The target is a bacterial DUF5655 domain-containing protein.

Target sequence: MAQANEVIKDRYEALKAFLLALGDDVQIKELKNYIAFKRIRNFACIEFSPQAGKIYAYIKVNPGSVNIIEGFTRDVRNIGHWGTGDLEITIISDDDIERAKPLLARSYEIN

Starting nanobody (VHH) sequence: EVQLVESGGGLVQPGGSLTLSCAASGFTVGDYVTAWYRQAPGKKRELVAGITNVGNPYYMDSVKGRFTISRDNAKNSVYLQMNSLRAEDTAVYYCATVLKATDGDPYDESSYDLWGQGTLVTVSS

Computed backbone of the complex, before any changes:
């Protein structure tokens, strides 16, 4: 439990560093259940699941424009979730952060 | 037609327990955020507990350790187990669902799209 929470914290810090590096206009708004990364509008919304060992990122990229990979990306246009975003990215390892970077950058640039 | 129906309310003594049920129809409950709100007489509705589409629970501070939210996707239902009930828990309890992704605050009732009719819980000696 404590170890999984620490791993999730370290992984989030890596994700946060990447998101902040996308531009000097990136702002963070922390709500109780999720963290929003925004320019004028949110471009990435982060929900944590420490018990499951997962981080979920909701981004504003059209799911029809990506190759959906089961277990990694999910079309959430018809899913009720906190934070706006049409594509869900599931991050369970540091490798998943690397895989997510192009999609996160694309959401930043569009928004 | 989408619908939420609460049940399980009743009269209980302080220190007692109740289980509330929220049955969803017309949609798959596991694809959405579902929360319990309550409204005591003369007060605004307030969040009690919620469970996100990915199964993460959240609670108001005053019920942490006493209440547990859960979801049973096979029964298309969300439950609120209420233990160690107090007189201040007396309220009409509503379940509510977020049907569309929202930048709203989970603790703000205006973030929720669909509401049940409510079930009364009375905690009295």
């Amino acid at each position: 439990m404590a170890q999984a929470n620490e791993v999730i914290k370290d992984r989030y810090e890596a994700l946060k560093a990447f998101l902040l590096a996308l531009g000097d206009d990136v702002q963070i708004k922390e709500l109780k259940n999720y963290i929003a990364f925004k320019r004028i509008r949110n471009f990435a919304c982060i929900e944590f699941s420490p018990q499951a060992g997962k981080i979920y990122a909701y981004i504003k990229v059209n799911p029809g424009s990506v190759n959906i990979i089961e277990g990694f990306t999910r079309d959430v246009r018809n899913i009720g979730h906190w934070g706006t975003g049409d594509l869900e990215i599931t991050i369970i390892s540091d490798d998943d952060i690397e895989r997510a970077k192009p999609l996160l950058a694309r959401s930043y640039e569009i928004n | 037609e989408v619908q939420l129906v609460e049940s399980g309310g009743g009269l209980v003594q302080p220190g007692g327990s109740l289980t509330l049920s929220c049955a969803a129809s017309g949609f798959t409950v596991g694809d959405y955020v579902t929360a319990w709100y309550r409204q005591a007489p003369g007060k605004k509705r307030e969040l009690v507990a919620g469970i996100t589409n990915v199964g993460n629970p959240y609670y108001m501070d005053s019920v942490k350790g006493r209440f547990t939210i859960s979801r049973d996707n096979a029964k298309n239902s969300v439950y609120l187990q209420m233990n160690s009930l107090r007189a201040e828990d007396t309220a009409v309890y509503y379940c509510a669902t977020v049907l569309k992704a929202t930048d709203g605050d989970p603790y703000d009732e205006s973030s929720y799209d669909l509401w049940g009719q409510g079930t009364l819980v009375t905690v009295s000696s």

All structures and binding outcomes here are computer predictions, not measurements.

## Trial 1: V33Y and T102H

Problem: Binder residues Val33 and Thr102 both touch target Trp82 and form backbone hydrogen bonds with the loop that carries it. What happens with V33Y and T102H?

Solution: The variant is a far poorer predicted binder, and the starting design remains the incumbent. No reliable pose emerges. The rings may crowd the loop, though neither change is tested alone.

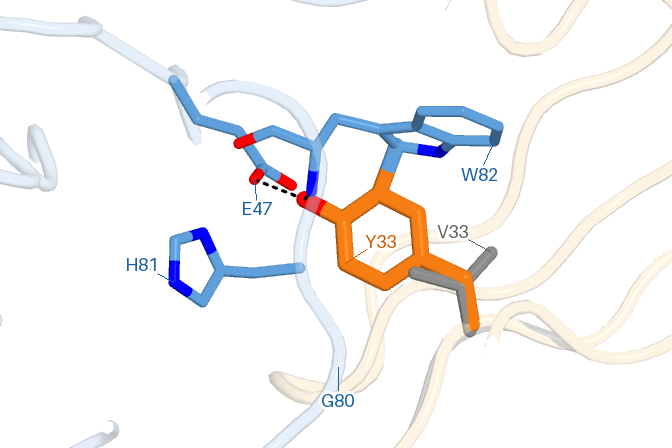
V33Y near target Gly80, His81 and Trp82, with the old side chain gray, the new one orange and target residues blue. Only one of the repeated predictions is pictured each time, with dashes for its possible hydrogen bonds; the text goes by what most predictions agree on, which may be fewer bonds.

## Trial 2: T102N and S111N

Problem: Like Thr102, binder Ser111 rests against target Trp82. How do T102N and S111N fare?

Solution: They give a better predicted binder, and both carry forward. Each asparagine touches target Trp82, and Asn102 keeps the backbone bond to target Gly83 while losing the one to His81. Binder Asn53 now reaches that histidine. The pair may fit the loop more comfortably.

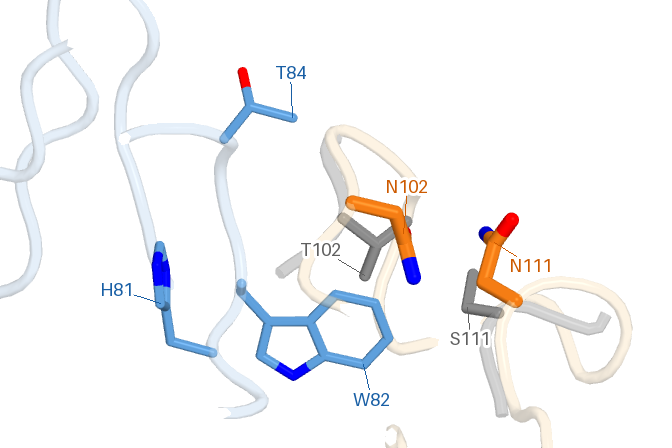
T102N and S111N beside target His81, Trp82 and Thr84.

## Trial 3: V98D

Problem: Binder Val98, in the CDR3 loop, also leans on target Trp82. What does V98D do?

Solution: It makes a much poorer predicted binder, which cannot be placed on the target with confidence. Burying a charge beside the indole ring probably strips away its water with little in return.

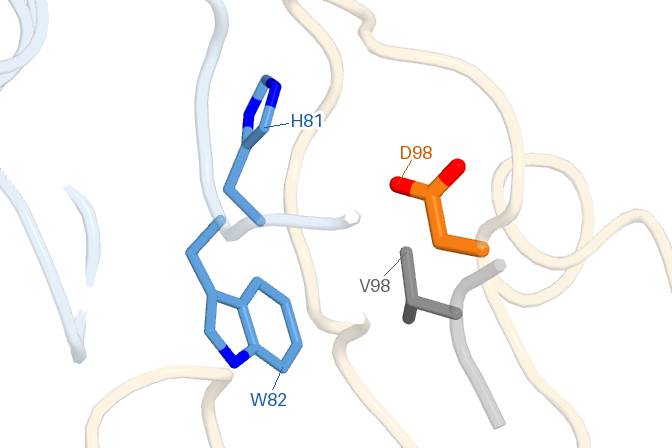
V98D beside target His81 and Trp82.

## Trial 4: V98I

Problem: Suppose the same valine on target Trp82 becomes isoleucine. Where does V98I land?

Solution: Predicted binding is about the same, so Val98 stays. Isoleucine touches target Gly80, His81 and Trp82, while binder Asp31 trades its backbone bond for a salt bridge to target Arg74. Nonpolar character seems to matter more here than exact size.

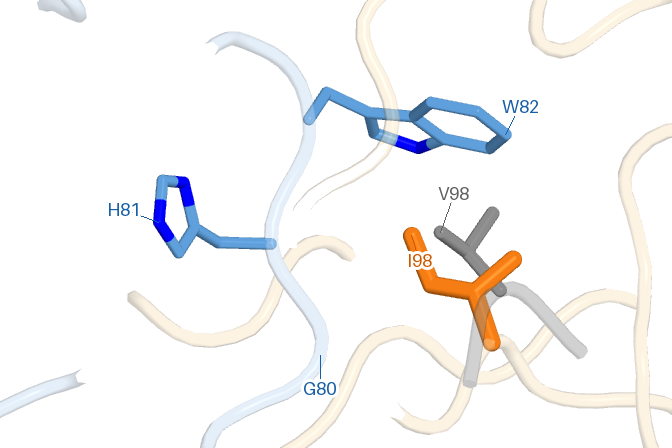
V98I with target Gly80, His81 and Trp82.

## Trial 5: N53H and A101S

Problem: Binder Asn53 touches target Ile79 and His81, and binder Ala101 meets that same histidine. What follows from N53H and A101S?

Solution: This better predicted binder becomes the incumbent. His53 keeps the old contacts, lies against target Tyr58 and hydrogen-bonds to it and to target Glu88. Ser101 bonds to the target backbone at Ile79 and His81, and to the His81 side chain. The added polar pairing plausibly helps, but the credit is joint.

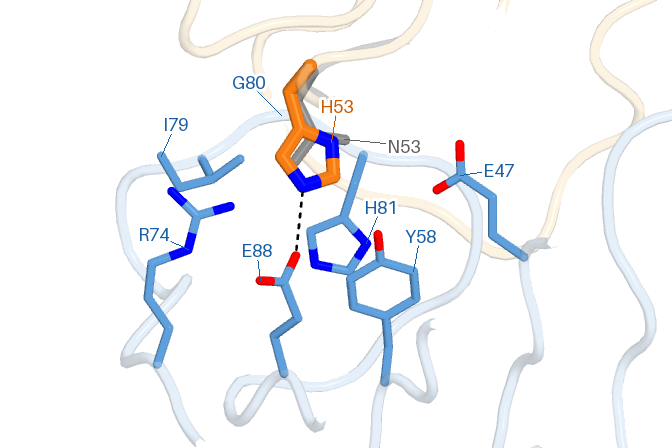
N53H among target Tyr58, Ile79, His81 and Glu88.

## Trial 6: Y107L

Problem: Binder Tyr107, in CDR3, lies against target Lys32. What do you expect from Y107L?

Solution: The result is a better predicted binder, and Leu107 is kept. It still touches target Lys32, which now also meets binder Tyr58 and Pro106 and bonds to the backbone of binder Tyr59. The smaller side chain may let the lysine settle among these neighbours.

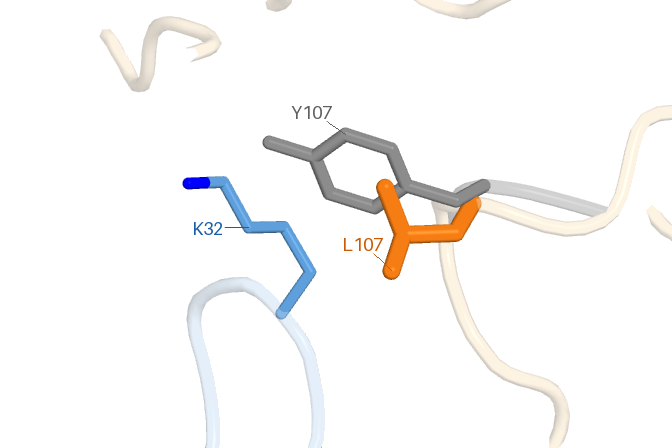
Y107L beside target Lys32.

## Trial 7: G104S

Problem: The backbone of binder Gly104 hydrogen-bonds to target Tyr34. What is the effect of G104S?

Solution: The variant is a far poorer predicted binder. The bond survives, and the contacts offer no clear explanation. Perhaps this stretch of CDR3 needs backbone angles that glycine adopts most easily.

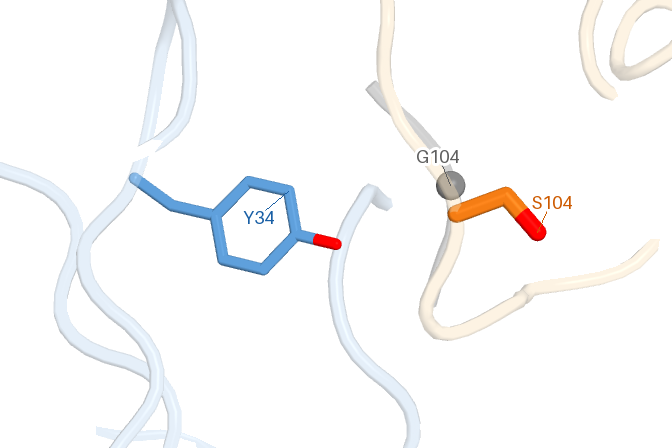
G104S beside target Tyr34.

## Trial 8: V54I and Y58F

Problem: In CDR2, binder Val54 touches target Tyr56. Binder Tyr58 contacts target Lys32 and Asn33 and hydrogen-bonds to Trp82. How do V54I and Y58F compare with the incumbent?

Solution: Together they make a much poorer predicted binder. Phe58 retains only target Asn33. Ile54 additionally reaches target Glu47, which loses its bond to binder Asn56. Either disturbance could contribute.

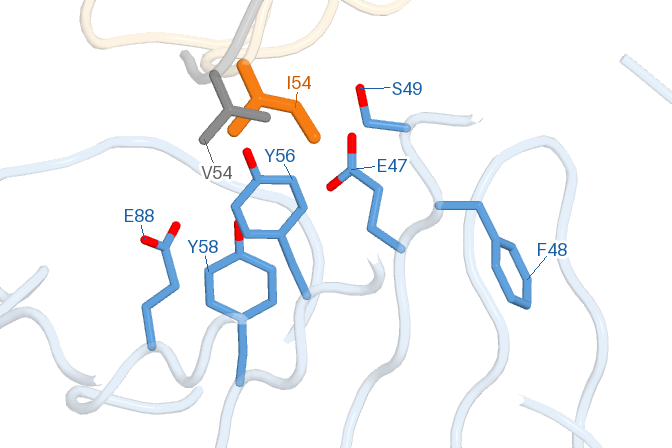
V54I near target Glu47, Ser49, Tyr56 and Tyr58.

## Trial 9: N56T and L99N

Problem: Binder Asn56 hydrogen-bonds to target Glu47, Ser49 and the Phe48 backbone, while binder Leu99 only grazes target Gly80. What comes of N56T and L99N?

Solution: A poorer predicted binder results. Thr56 keeps the bonds to the side chains but misses the target backbone, possibly because it is shorter. Asn99 remains at the fringe, yet nearby contacts with target Ile79 and Gly80 are lost, so it may share the blame.

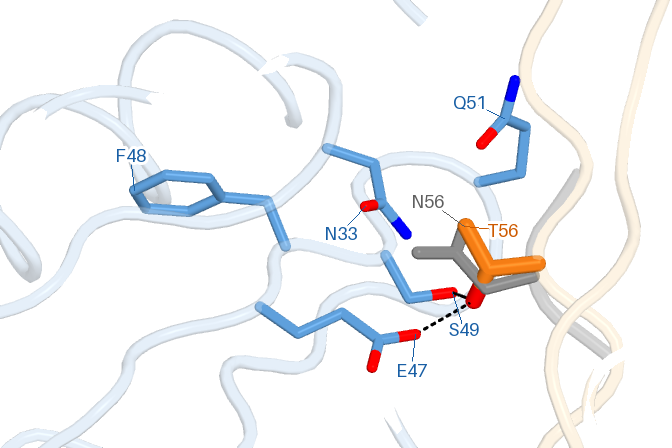
N56T near target Glu47, Phe48 and Ser49.

## Trial 10: S101D and L107F

Problem: Binder Ser101 bonds to target Ile79 and His81, and binder Leu107 touches target Lys32. What about S101D with L107F?

Solution: This is a poorer predicted binder than the incumbent. Asp101 swaps the serine's bonds for one to the target Gly85 backbone and sits near target Asp86, where like charges may repel. Phe107 still touches the lysine, but binder Tyr58 and Tyr59 lose it, which fits the idea that a ring here hinders their approach.

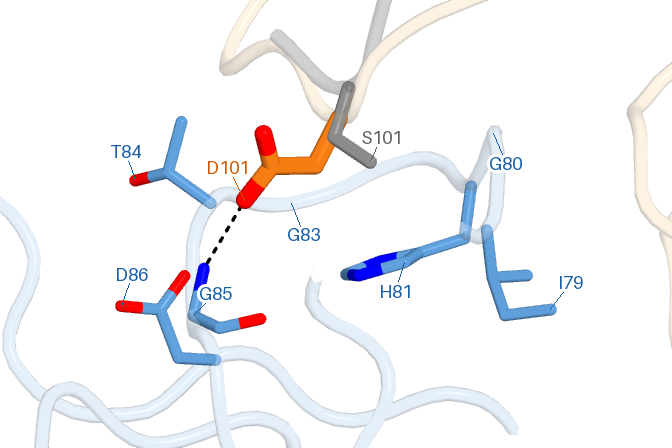
S101D near target His81, Thr84, Gly85 and Asp86.

## Trial 11: D31S and N102Q

Problem: Binder Asp31, in CDR1, touches target Ile79, and binder Asn102 touches target Trp82. Both also pair with the target's backbone. How do D31S and N102Q turn out?

Solution: They yield a poorer predicted binder. Ser31 keeps its backbone bond but loses target Ile79, while Gln102 keeps its contacts and adds a backbone bond to target His81. Lost packing or glutamine's extra flexibility could be the cost.

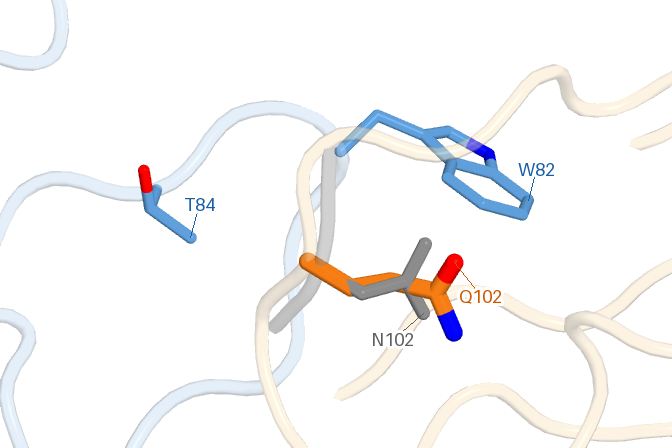
N102Q beside target Trp82 and Thr84.

## Trial 12: D31R and Y58N

Problem: Binder Asp31 meets target Ile79 and Gly80, and binder Tyr58 meets target Lys32, Asn33 and Trp82. What do D31R and Y58N bring?

Solution: The variant is a comparable predicted binder, and the incumbent stands. Arg31 preserves the old contacts despite the reversed charge, and Asn58 touches and hydrogen-bonds to target Asn33. The tyrosine's bond to target Trp82 thus appears dispensable here, although the changes could offset each other.

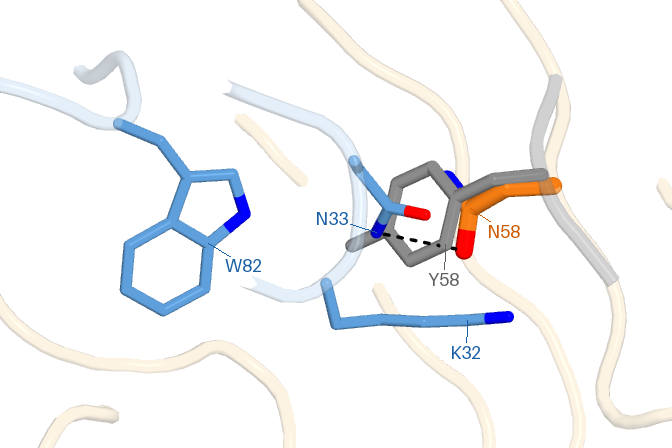
Y58N with target Lys32, Asn33 and Trp82.

## Trial 13: D103G and L107I

Problem: Binder Asp103 hydrogen-bonds to target Asn42 and Thr84 and, through its backbone, to target Tyr34. Binder Leu107 sits on target Lys32. What is your guess for D103G and L107I?

Solution: Predicted binding hardly moves, and neither change is kept. Gly103 retains only the backbone bond. Ile107 stays on the lysine, which gains contacts with binder Met60 and Asp105. The aspartate's bonds may barely repay the loss of water, or the new contacts may compensate.

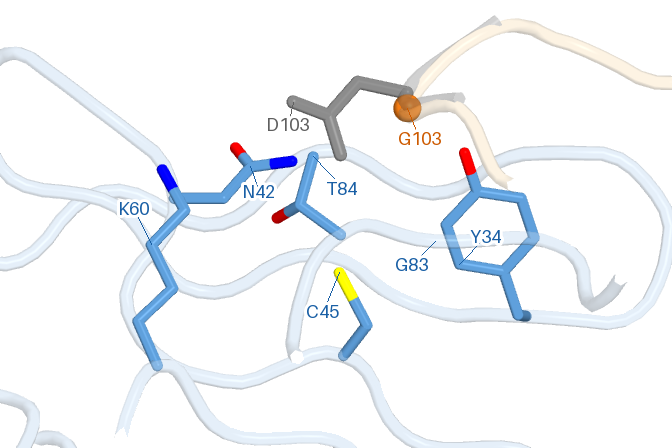
D103G near target Tyr34, Asn42 and Thr84.

## Trial 14: V54I and S101A

Problem: Binder Val54 rests on target Tyr56, and binder Ser101 bonds to target Ile79 and His81. Where do V54I and S101A lead?

Solution: They lead to a poorer predicted binder. Ala101 touches target His81 without the hydrogen bonds, and Ile54 again extends to target Glu47. The missing hydroxyl is a tempting explanation, but this pair cannot establish it.

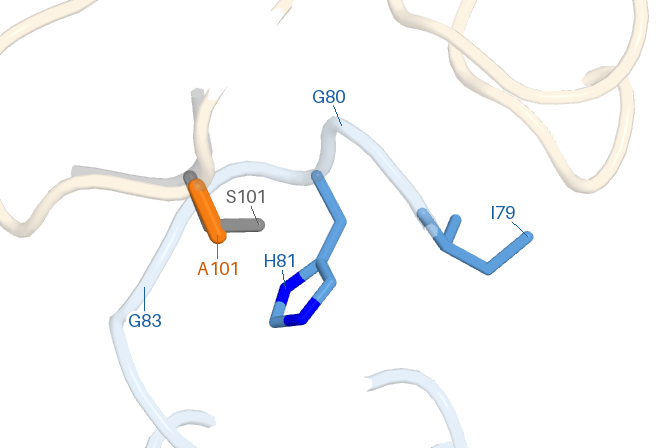
S101A beside target Ile79, Gly80, His81 and Gly83.

## Trial 15: T52K and P106W

Problem: Binder Thr52 hydrogen-bonds to target Glu47, and binder Pro106 nestles among target Lys32, Tyr34 and Trp82. How does the design respond to T52K and P106W?

Solution: It becomes a far poorer predicted binder. Lys52 forms a salt bridge with target Glu47, and both new residues bond to target Asn33. However, Trp106 loses target Lys32 and Tyr34, and binder Asn56 loses its bonds to target Glu47 and Phe48. The added bulk probably disrupts a close fit.

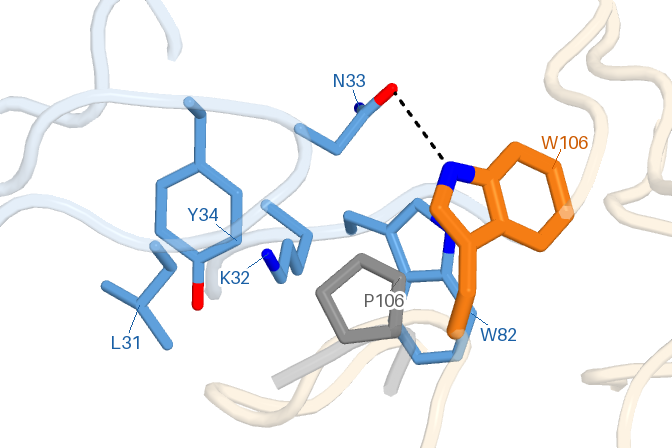
P106W among target Lys32, Asn33, Tyr34 and Trp82.

## Trial 16: V54I

Problem: Return to binder Val54 against target Tyr56. What does V54I do alone?

Solution: It gives a poorer predicted binder. Ile54 keeps target Tyr56 and adds Glu47, so the extra carbon may crowd that acid. This change could account for the decline in trial 14, while the steeper fall in trial 8 suggests that Y58F adds a cost there.

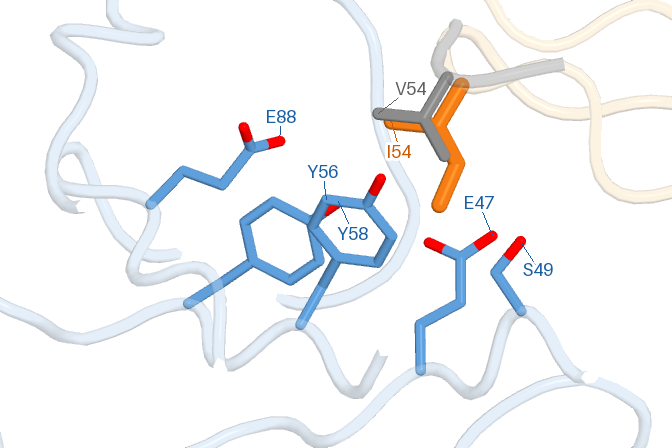
V54I with target Glu47, Ser49 and Tyr56.

## Trial 17: H53A and N111Y

Problem: Binder His53 contacts target Tyr58, Ile79, His81 and Glu88, and binder Asn111 touches target Trp82. What happens with H53A and N111Y?

Solution: The pair produces a poorer predicted binder, with a shifted pose. Ala53 meets only target Ile79 and Gly80, while Tyr111 keeps target Trp82 and bonds to the Gly83 backbone. Binder Asp31 and Tyr32 lose packing on this loop. Either the missing histidine or the larger tyrosine could drive the shift.

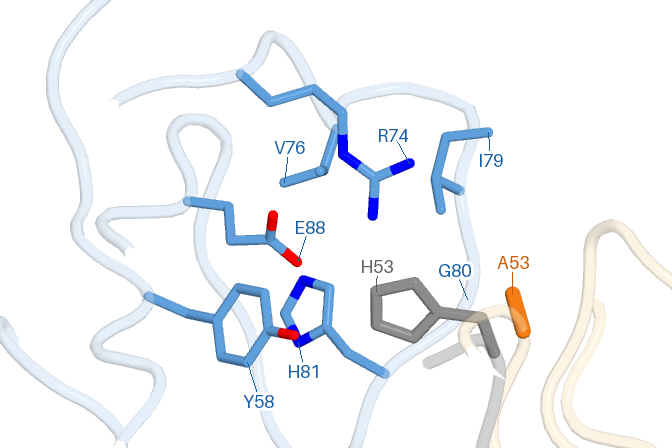
H53A near target Tyr58, Ile79, Gly80, His81 and Glu88.

## Trial 18: H53V and Y58A

Problem: Binder His53 hydrogen-bonds to target Glu88, and binder Tyr58 to target Trp82, each also touching other target residues. How do H53V and Y58A fare?

Solution: They make a much poorer predicted binder with no trustworthy pose. Removing both rings may leave CDR2 too little to hold on with, though their shares cannot be separated.

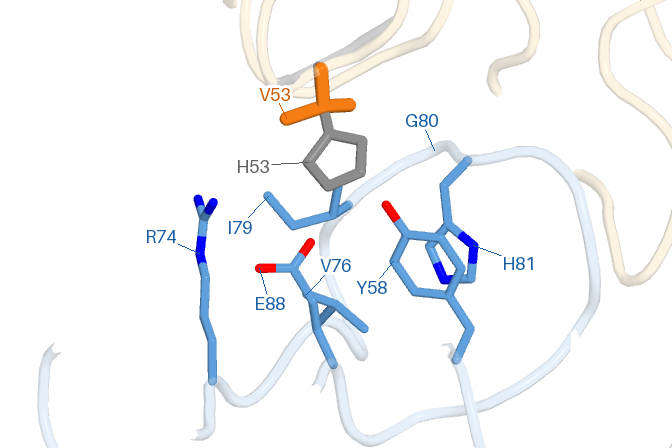
H53V, overlaid on the incumbent's pose, near target Tyr58, Ile79, His81 and Glu88.

## What the target wants

The best design comes from trial 6 and carries N53H, A101S, T102N, Y107L and S111N. It is a far better predicted binder than the start, with a confidently modelled interface.

Final sequence: EVQLVESGGGLVQPGGSLTLSCAASGFTVGDYVTAWYRQAPGKKRELVAGITHVGNPYYMDSVKGRFTISRDNAKNSVYLQMNSLRAEDTAVYYCATVLKSNDGDPLDESNYDLWGQGTLVTVSS

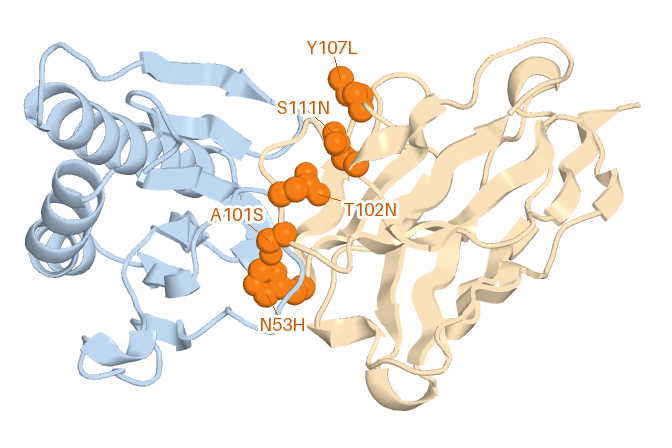
The final complex, with the target pale blue, the binder pale orange and side chains that differ from the start as orange spheres.

The predictions favor a binder that wraps the target loop from Ile79 to Thr84. Binder positions 31, 33 and 102 pair with its backbone, while binder Val33, Val98, Asn102, Pro106, Asn111 and Tyr112 surround its tryptophan. Position 98 suits a nonpolar valine or isoleucine. Asparagines at 102 and 111 are favored as a pair, as are the hydrogen-bonding His53 and Ser101.

Around that core, the predictions favor valine at binder position 54, glycine at 104 and an aliphatic side chain at 107 beside target Lys32. The best design also retains compact polar Thr52 and Asn56 facing target Glu47, and a side chain able to hydrogen-bond at 58. Binder positions 31 and 103 appear more adaptable, on evidence from paired changes only.

The clearest things to avoid are aspartate at 98, serine at 104 and isoleucine at 54. Paired trials also caution against bulk at 33, 52, 102 and 106, an acid at 101, and removing the ring at 53. On this surface, an added bond or contact does not by itself make a better predicted binder.